# Substitutions in a minibinder against a DnaB-like helicase domain

The target was the DnaB-like helicase N-terminal domain-containing protein of Pseudomonas aeruginosa.

Target sequence: MSRELYSEEAEFGVLGAILQSALQQNQELVDEALSSVTAADFYFEDNAALFQAIKDCYEEGIPVDPVTVGVVRDLSLIHI

Starting binder: MSSFDLSRLALKIYLRANAGVDVDEIESDEELVEVAERELPDMPEAMDVASFFKEELEEEEEAAQ

Co-folded model of the target and the binder:
């Protein structure tokens, strides 16, 4: 059986772990996670957009919280 | 990166963030599952990932036979 299949659990888990680390202000862990994963690693567009939103907020110094990140993701999805 | 690789990464991040585990000392994917189940049992999000990873690890072992 191939591991090329997508998994909502795996994608949601990575995003949750990164978001949790950012909320804890664990900059070292967030930096390492963001260096390991790209938006292209997500099969689901909503998850790829959420990842990019987290990364954009983090890099711009905008507070990473579920509301702010969600707004950034939704704007990204409209322009697909 | 595969969903299997993503789940491995997620588990390592959860362990570092919530249990202070030195994930570089974990020598195998089987050990990673054991450590995650031991250290993160009260975190449903992490346990969901661990269950998926464990199932994929079993599938990988079957494919290698």
């Amino acid at each position: 059986m191939s591991r090329e299949l997508y998994s909502e659990e795996a994608e949601f888990g990575v995003l949750g772990a990164i978001l949790q680390s950012a909320l804890q202000q664990n900059q070292e862990l967030v930096d390492e996670a963001l260096s390991s994963v790209t938006a292209a690693d997500f099969y689901f567009e909503d998850n790829a957009a959420l990842f990019q939103a987290i990364k954009d907020c983090y890099e711009e110094g905008i507070p990473v919280d579920p509301v702010t990140v969600g707004v950034v993701r939704d704007l990204s999805l409209i322009h697909i | 990166m595969s969903s299997f690789d993503l789940s491995r990464l997620a588990l390592k991040i959860y362990l570092r963030a919530n249990a202070g585990v030195d994930v570089d000392e974990i020598e195998s994917d089987e050990e990673l599952v054991e450590v995650a189940e031991r250290e993160l049992p009260d975190m449903p999000e992490a346990m969901d990932v661990a269950s998926f990873f464990k199932e994929e690890l079993e599938e990988e072992e079957e494919a290698a036979q």

Every structure and binding effect described here was computed, not measured.

## 1. Ala17 to Asn

With Ala17 to Asn in the binder's first helix, predicted interaction with the target was favoured. Alanine had only grazed the target. Asparagine hydrogen-bonded to target Gln20, Ser21 and the Ala17 backbone, and its own backbone bonded to target Gln24. An amide both donates and accepts hydrogen bonds, which probably suited this polar patch. The variant became the baseline.

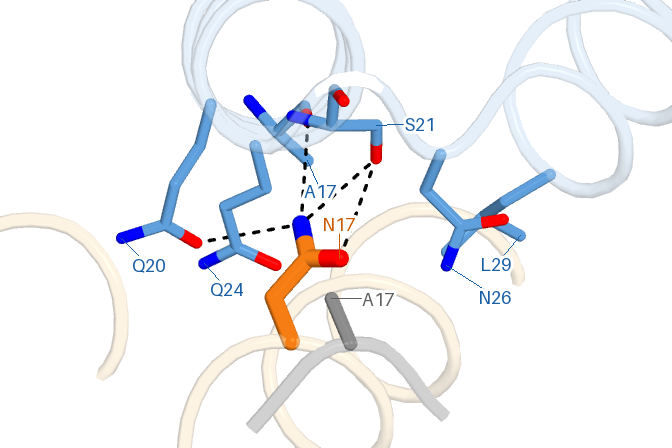
Binder Ala17 to Asn, with the old side chain gray, the new one orange, and target residues including Gln20, Ser21 and Gln24 blue. Here and below, any dashes link polar atoms that lie close in one sampled model; a bond that most other predictions lack is treated as absent in the text.

## 2. Tyr14 to Arg

Tyr14 to Arg gave a much looser predicted binder than the baseline. Tyrosine had lain against target Gly13, Gly16, Ala17 and Gln20, making backbone hydrogen bonds. No reliable pose emerged with arginine, whose charge may have been ill-suited to this largely nonpolar surface.

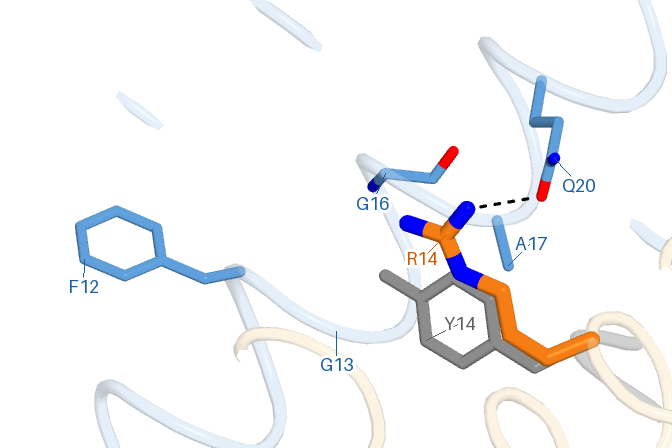
Binder Tyr14 to Arg near target Gly13, Gly16 and Ala17.

## 3. Ser3 to Thr, Ile13 to Val

With Ser3 to Thr and Ile13 to Val, the binder was predicted to hold far more loosely, and its placement was uncertain. Serine had hydrogen-bonded to the backbone of target Leu5, Tyr6 and Ser7, while isoleucine rested on target Ala17 and Leu29. Threonine's extra methyl or valine's shorter reach could have been responsible.

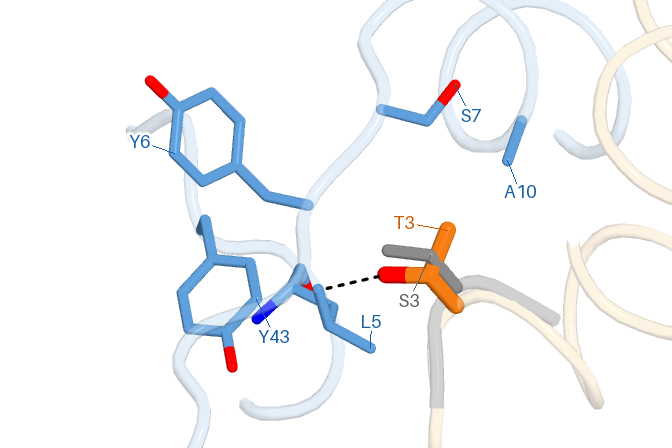
Binder Ser3 to Thr near target Leu5, Tyr6 and Ser7.

## 4. Leu6 to Lys, Tyr14 to Phe

Leu6 to Lys with Tyr14 to Phe left the binder far less tightly bound in the model. Lysine traded leucine's contact with target Val37 for target Glu11, Val14 and Asp41. Phenylalanine kept most of the ring's packing but, lacking a hydroxyl, made no hydrogen bonds. Binder Asn17 also lost part of its network. Neither substitution could be blamed alone.

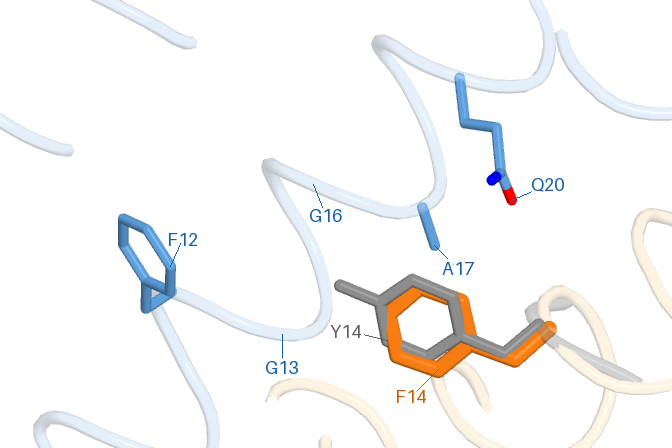
Binder Tyr14 to Phe near target Gly13, Gly16 and Ala17.

## 5. Leu6 to Gly, Arg16 to Glu

Under Leu6 to Gly and Arg16 to Glu, the predicted interface became weaker. Glycine had no side chain to pack against target Val37, while glutamate gave up arginine's salt bridge to target Glu32 and only brushed target Leu29. The binder shifted, and its Met1 lost a hydrogen bond to target Asp41.

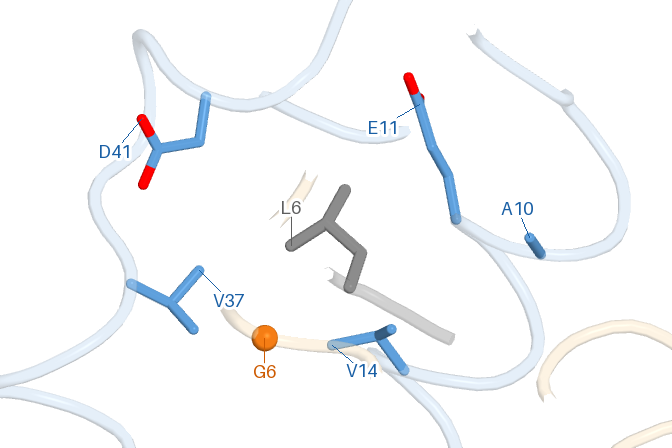
Binder Leu6 to Gly near target Val14 and Val37.

## 6. Ala10 to Trp, Asn17 to Gly, Glu56 to Val

In the variant combining Ala10 to Trp, Asn17 to Gly and Glu56 to Val, predicted interaction was strongly disfavoured, with no dependable pose. Binder Ala10 had fitted against target Gly13 and Val14, probably leaving little room for tryptophan. Glycine also removed the hydrogen-bonding amide at position 17, whereas Glu56, in the third helix, had been marginal.

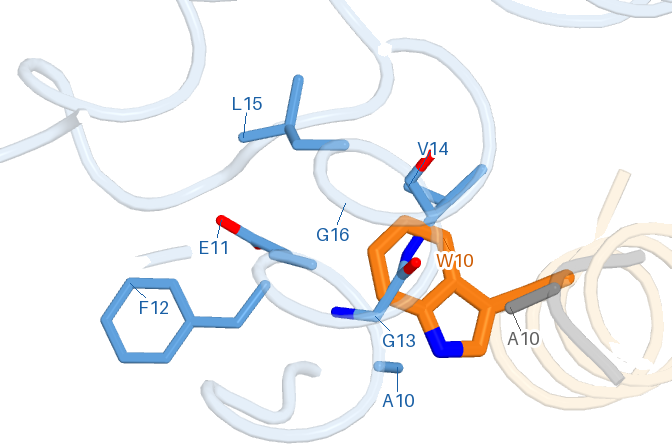
Binder Ala10 to Trp, laid onto the earlier design's pose, near target Gly13 and Val14.

## 7. Leu6 to Glu, Glu56 to Leu, Glu59 to Leu

Leu6 to Glu, Glu56 to Leu and Glu59 to Leu together produced a far looser predicted binder. The new glutamate lost leucine's contact with target Val37 and sat close to target Glu11, suggesting charge repulsion. Positions 56 and 59 had little target contact before or after.

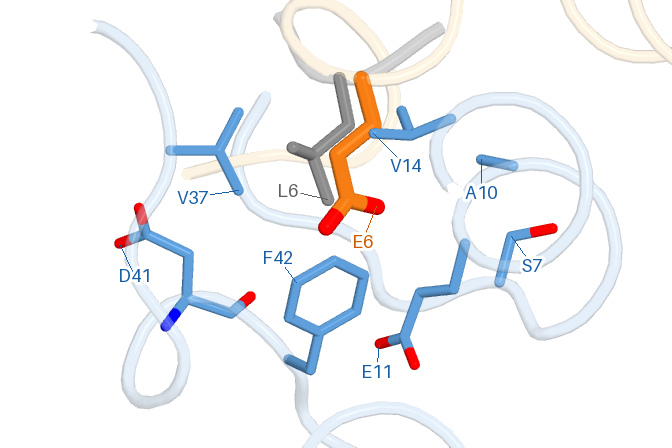
Binder Leu6 to Glu near target Glu11, Val14 and Val37.

## 8. Phe4 to Leu, Asp48 to Phe, Phe52 to Leu

With Phe4 to Leu, Asp48 to Phe and Phe52 to Leu, the binder was expected to hold about as tightly as the baseline. Position 4 made no lasting contact either way. Phe48 packed against target Glu9, and Leu52 touched target Glu9 and Ala10 instead of Ser7 and Ala10. Contacts seemed rearranged without net gain, and the baseline stood.

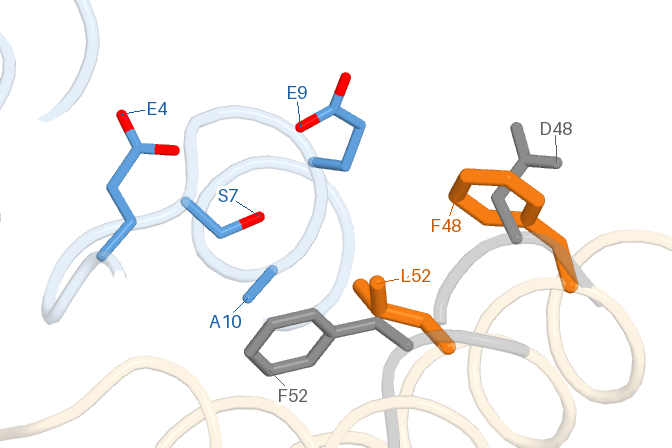
Binder Phe52 to Leu and Asp48 to Phe near target Ser7, Glu9 and Ala10.

## 9. Arg16 to Glu, Phe52 to Trp, Glu56 to Gln

Arg16 to Glu, Phe52 to Trp and Glu56 to Gln left the binder more tightly bound in the prediction. Glu16 still rested on target Leu29, so the lost salt bridge to target Glu32 appeared dispensable. Tryptophan offered a broader ring to the same target residues, Ser7 and Ala10, and Gln56 stayed peripheral. Binder Leu6 and Ser7 gained packing on target Val14 and Ala10, respectively. The credit could not be divided, and all three were carried forward.

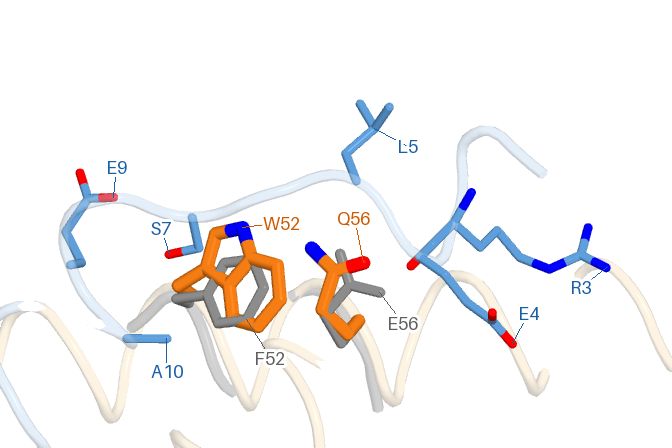
Binder Phe52 to Trp and Glu56 to Gln near target Arg3, Ser7 and Ala10.

## 10. Ile13 to Leu, Asp48 to Glu

Under Ile13 to Leu and Asp48 to Glu, the predicted interface became neither stronger nor weaker. Leucine kept contact with target Ala17 and Leu29 and added target Ile18, suggesting that either isomer suited this hydrophobic patch. Position 48 still only skimmed target Glu9. Neither substitution was kept.

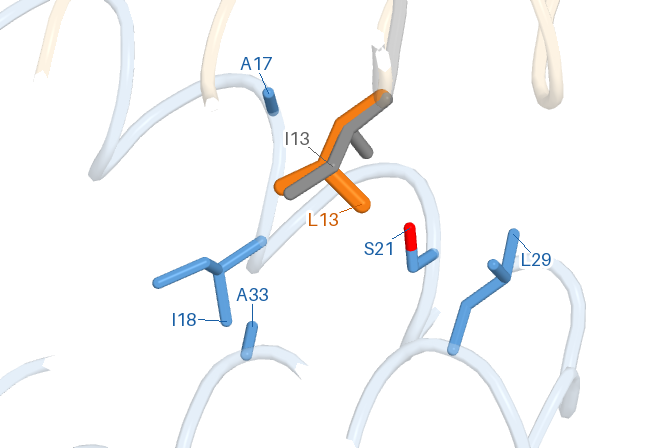
Binder Ile13 to Leu near target Ala17, Ile18 and Leu29.

## 11. Asn17 to Tyr, Gln56 to Glu

With Asn17 to Tyr and Gln56 to Glu, predicted interaction was heavily disfavoured, and no convincing pose was found. Position 56 merely regained its original residue, so suspicion fell on tyrosine, probably too bulky to reproduce asparagine's hydrogen bonds around target Gln20 and Ser21.

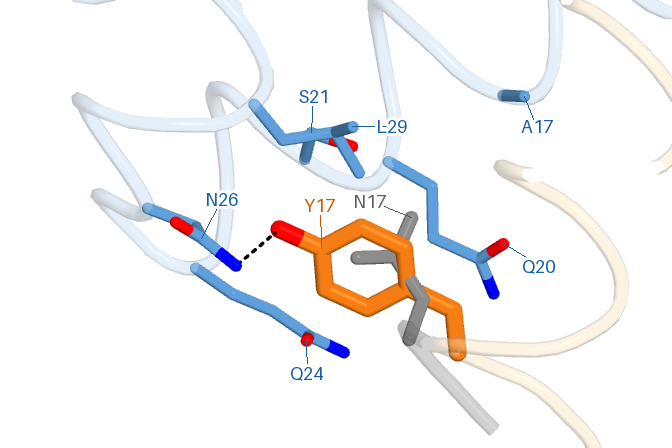
Binder Asn17 to Tyr near target Gln20, Ser21 and Gln24.

## 12. Leu6 to Val, Tyr14 to Leu, Glu60 to Lys

Leu6 to Val, Tyr14 to Leu and Glu60 to Lys yielded a much looser predicted binder that could not be placed reliably. The substitutions shortened the side chain facing target Val14, Val37 and Asp41, removed the ring over target Gly13, and put a positive charge near target Arg3. Any of these could have contributed.

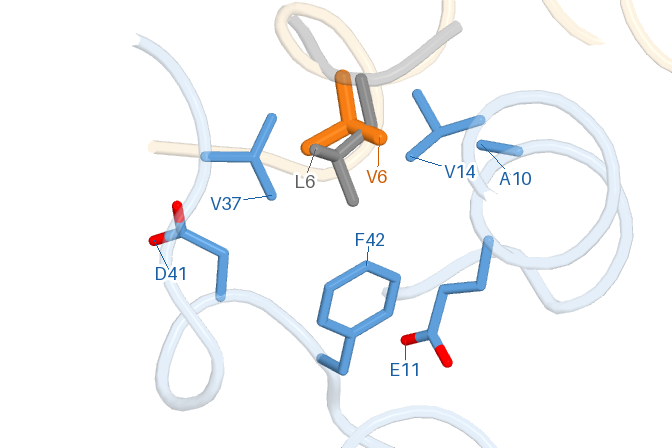
Binder Leu6 to Val near target Val14, Val37 and Asp41.

## 13. Ala10 to Pro, Glu59 to Leu

With Ala10 to Pro and Glu59 to Leu, the binder was predicted to hold far more loosely, without a trustworthy pose. Proline lacks the backbone hydrogen a helix needs, so it probably distorted the first helix where it met target Gly13 and Val14. Glu59 had only rested against target Arg3.

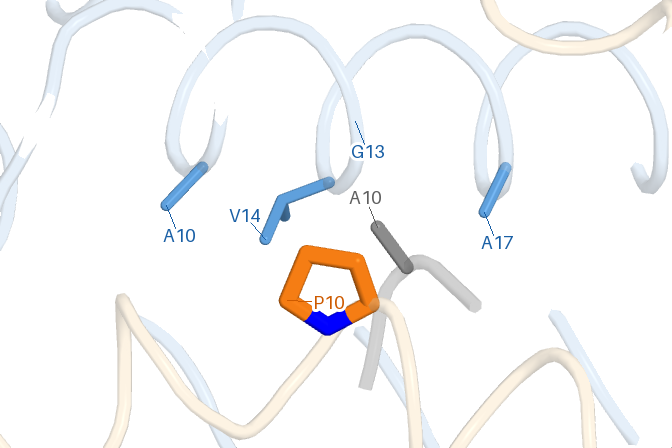
Binder Ala10 to Pro near target Gly13 and Val14.

## 14. Leu9 to Gly, Met43 to His

Leu9 to Gly with Met43 to His left predicted binding much weaker. Leucine had packed against target Val14, and the loop methionine had grazed target Gln20; neither replacement kept steady contact. Glycine may have both removed hydrophobic surface and loosened the helix, since binder Ala10 also lost contact with target Gly13.

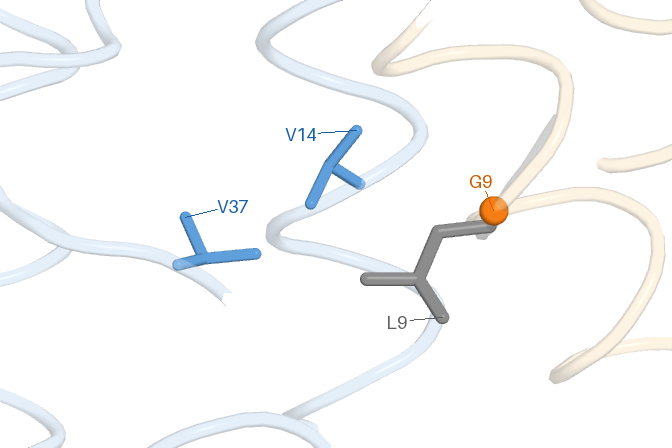
Binder Leu9 to Gly near target Val14 and Val37.

## 15. Ala10 to Phe, Glu16 to Asp

Under Ala10 to Phe and Glu16 to Asp, the predicted interface became far weaker, and the pose was unresolved. Like tryptophan, phenylalanine was probably too large for the space against target Gly13 and Val14. The shorter aspartate might also have failed to reach target Leu29.

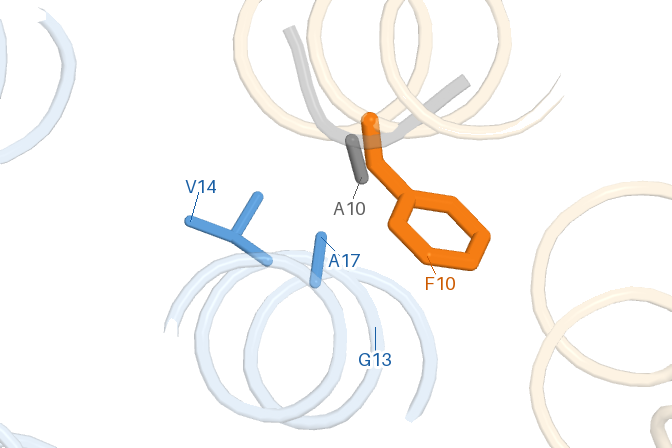
Binder Ala10 to Phe near target Gly13 and Val14.

## 16. Ser7 to Leu

In the Ser7 to Leu variant, predicted interaction was disfavoured. Leucine touched target Ala10, as serine had, but binder Tyr14 lost its hold on target Gly13 and binder Ser3 lost its hydrogen bond to the target Ser7 backbone. The larger side chain may have pushed the helix out of its close fit.

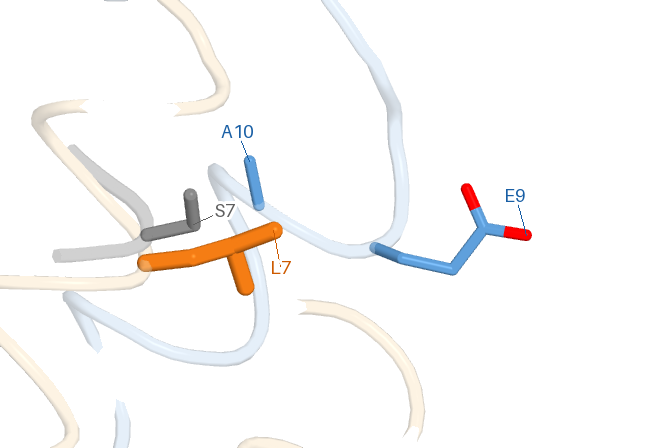
Binder Ser7 to Leu near target Glu9 and Ala10.

## 17. Tyr14 to Met

Tyr14 to Met gave a predicted binder about as tight as the baseline. Methionine kept only the packing on target Gly13, and binder Asn17 lost its hydrogen bond to target Gln20. The contacts did not explain this tolerance, but tyrosine's ring and hydroxyl were apparently not essential. Tyrosine stayed in the baseline.

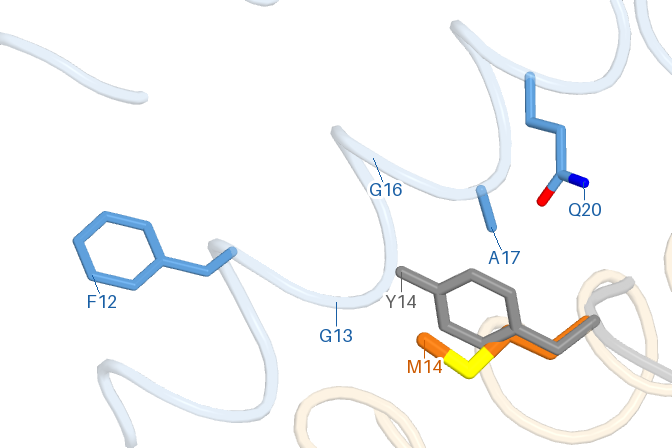
Binder Tyr14 to Met near target Gly13, Gly16 and Ala17.

## 18. Ser7 to Ala, Glu59 to Leu

With Ser7 to Ala and Glu59 to Leu, the binder was predicted to hold more tightly. Alanine touched target Ala10 more lightly than serine had, Leu59 packed against target Met1 instead of Arg3, and binder Trp52 gained contact with target Glu9. A small, helix-favouring residue and a new hydrophobic contact could each have helped. Leu59 had appeared in two much weaker variants, which pointed to its companions as the problem there. Both substitutions entered the baseline.

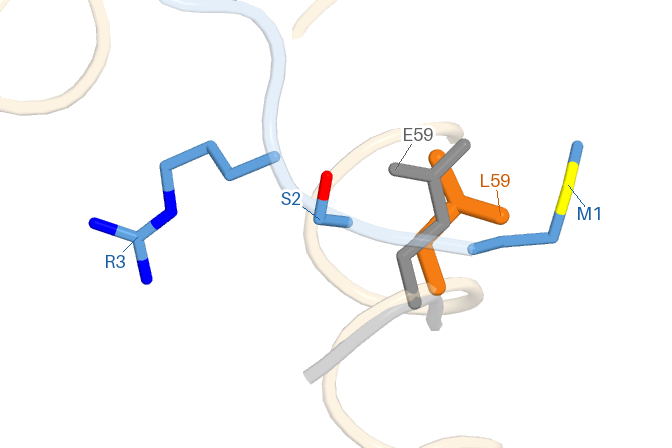
Binder Glu59 to Leu near target Met1 and Arg3.

## 19. Glu55 to Ala

Glu55 to Ala left predicted binding essentially unchanged. Neither residue made lasting contact with the target from this third-helix position, and the substitution was not kept.

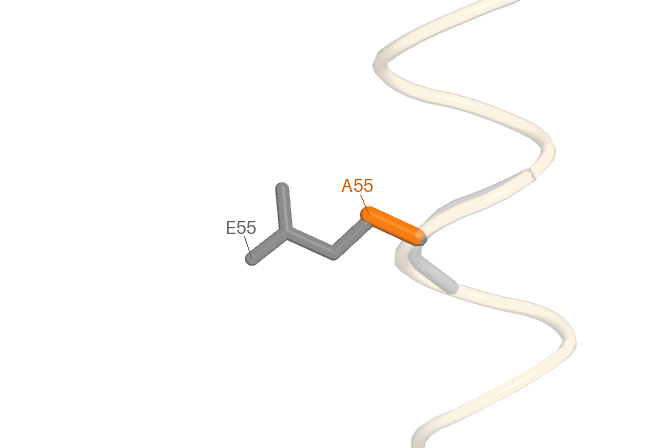
Binder Glu55 to Ala, with no target residue close enough to be drawn.

## The best design and what the target wants

The best design was variant 18, predicted to bind far better than the starting binder and with a confidently modelled interface. It carried Ser7 to Ala, Arg16 to Glu, Ala17 to Asn, Phe52 to Trp, Glu56 to Gln and Glu59 to Leu.

Final binder: MSSFDLARLALKIYLENNAGVDVDEIESDEELVEVAERELPDMPEAMDVASWFKEQLELEEEAAQ

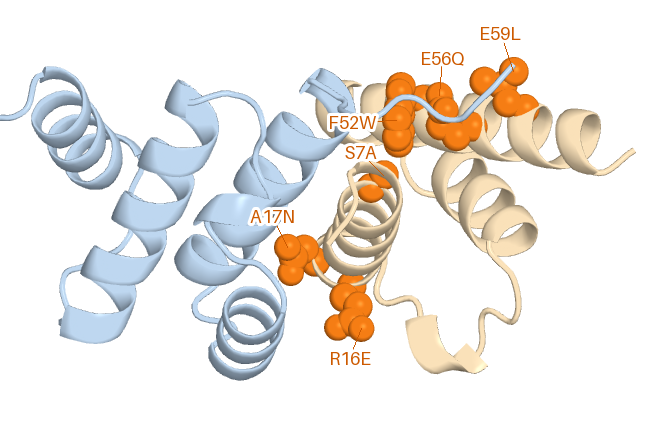
The final complex, with the target pale blue, the binder pale orange, and side chains that differ from the start as orange spheres.

The predictions favoured an interface carried by the binder's first helix, with small residues at positions 7 and 10 and hydrophobic ones at 6, 9 and 13 to cover target Val14, Ala17, Leu29 and Val37. Tyrosine or methionine suited position 14, over target Gly13. At the polar edges, binder Ser3 bonded to the target backbone and binder Asn17 to target Gln20 and Ser21; that asparagine was the only gain traced to a single substitution. In the third helix, the favoured combinations put Trp52 against target Ser7 and Glu9, Leu59 against target Met1, and Glu60 in a salt bridge with target Arg3.

The predictions argued against bulk at binder positions 7, 10 and 17, proline at 10, arginine at 14, charge at 6, and shrinking Leu6 or Leu9. Only the warnings about positions 7 and 14 rested on single substitutions; the others were inferred from combinations.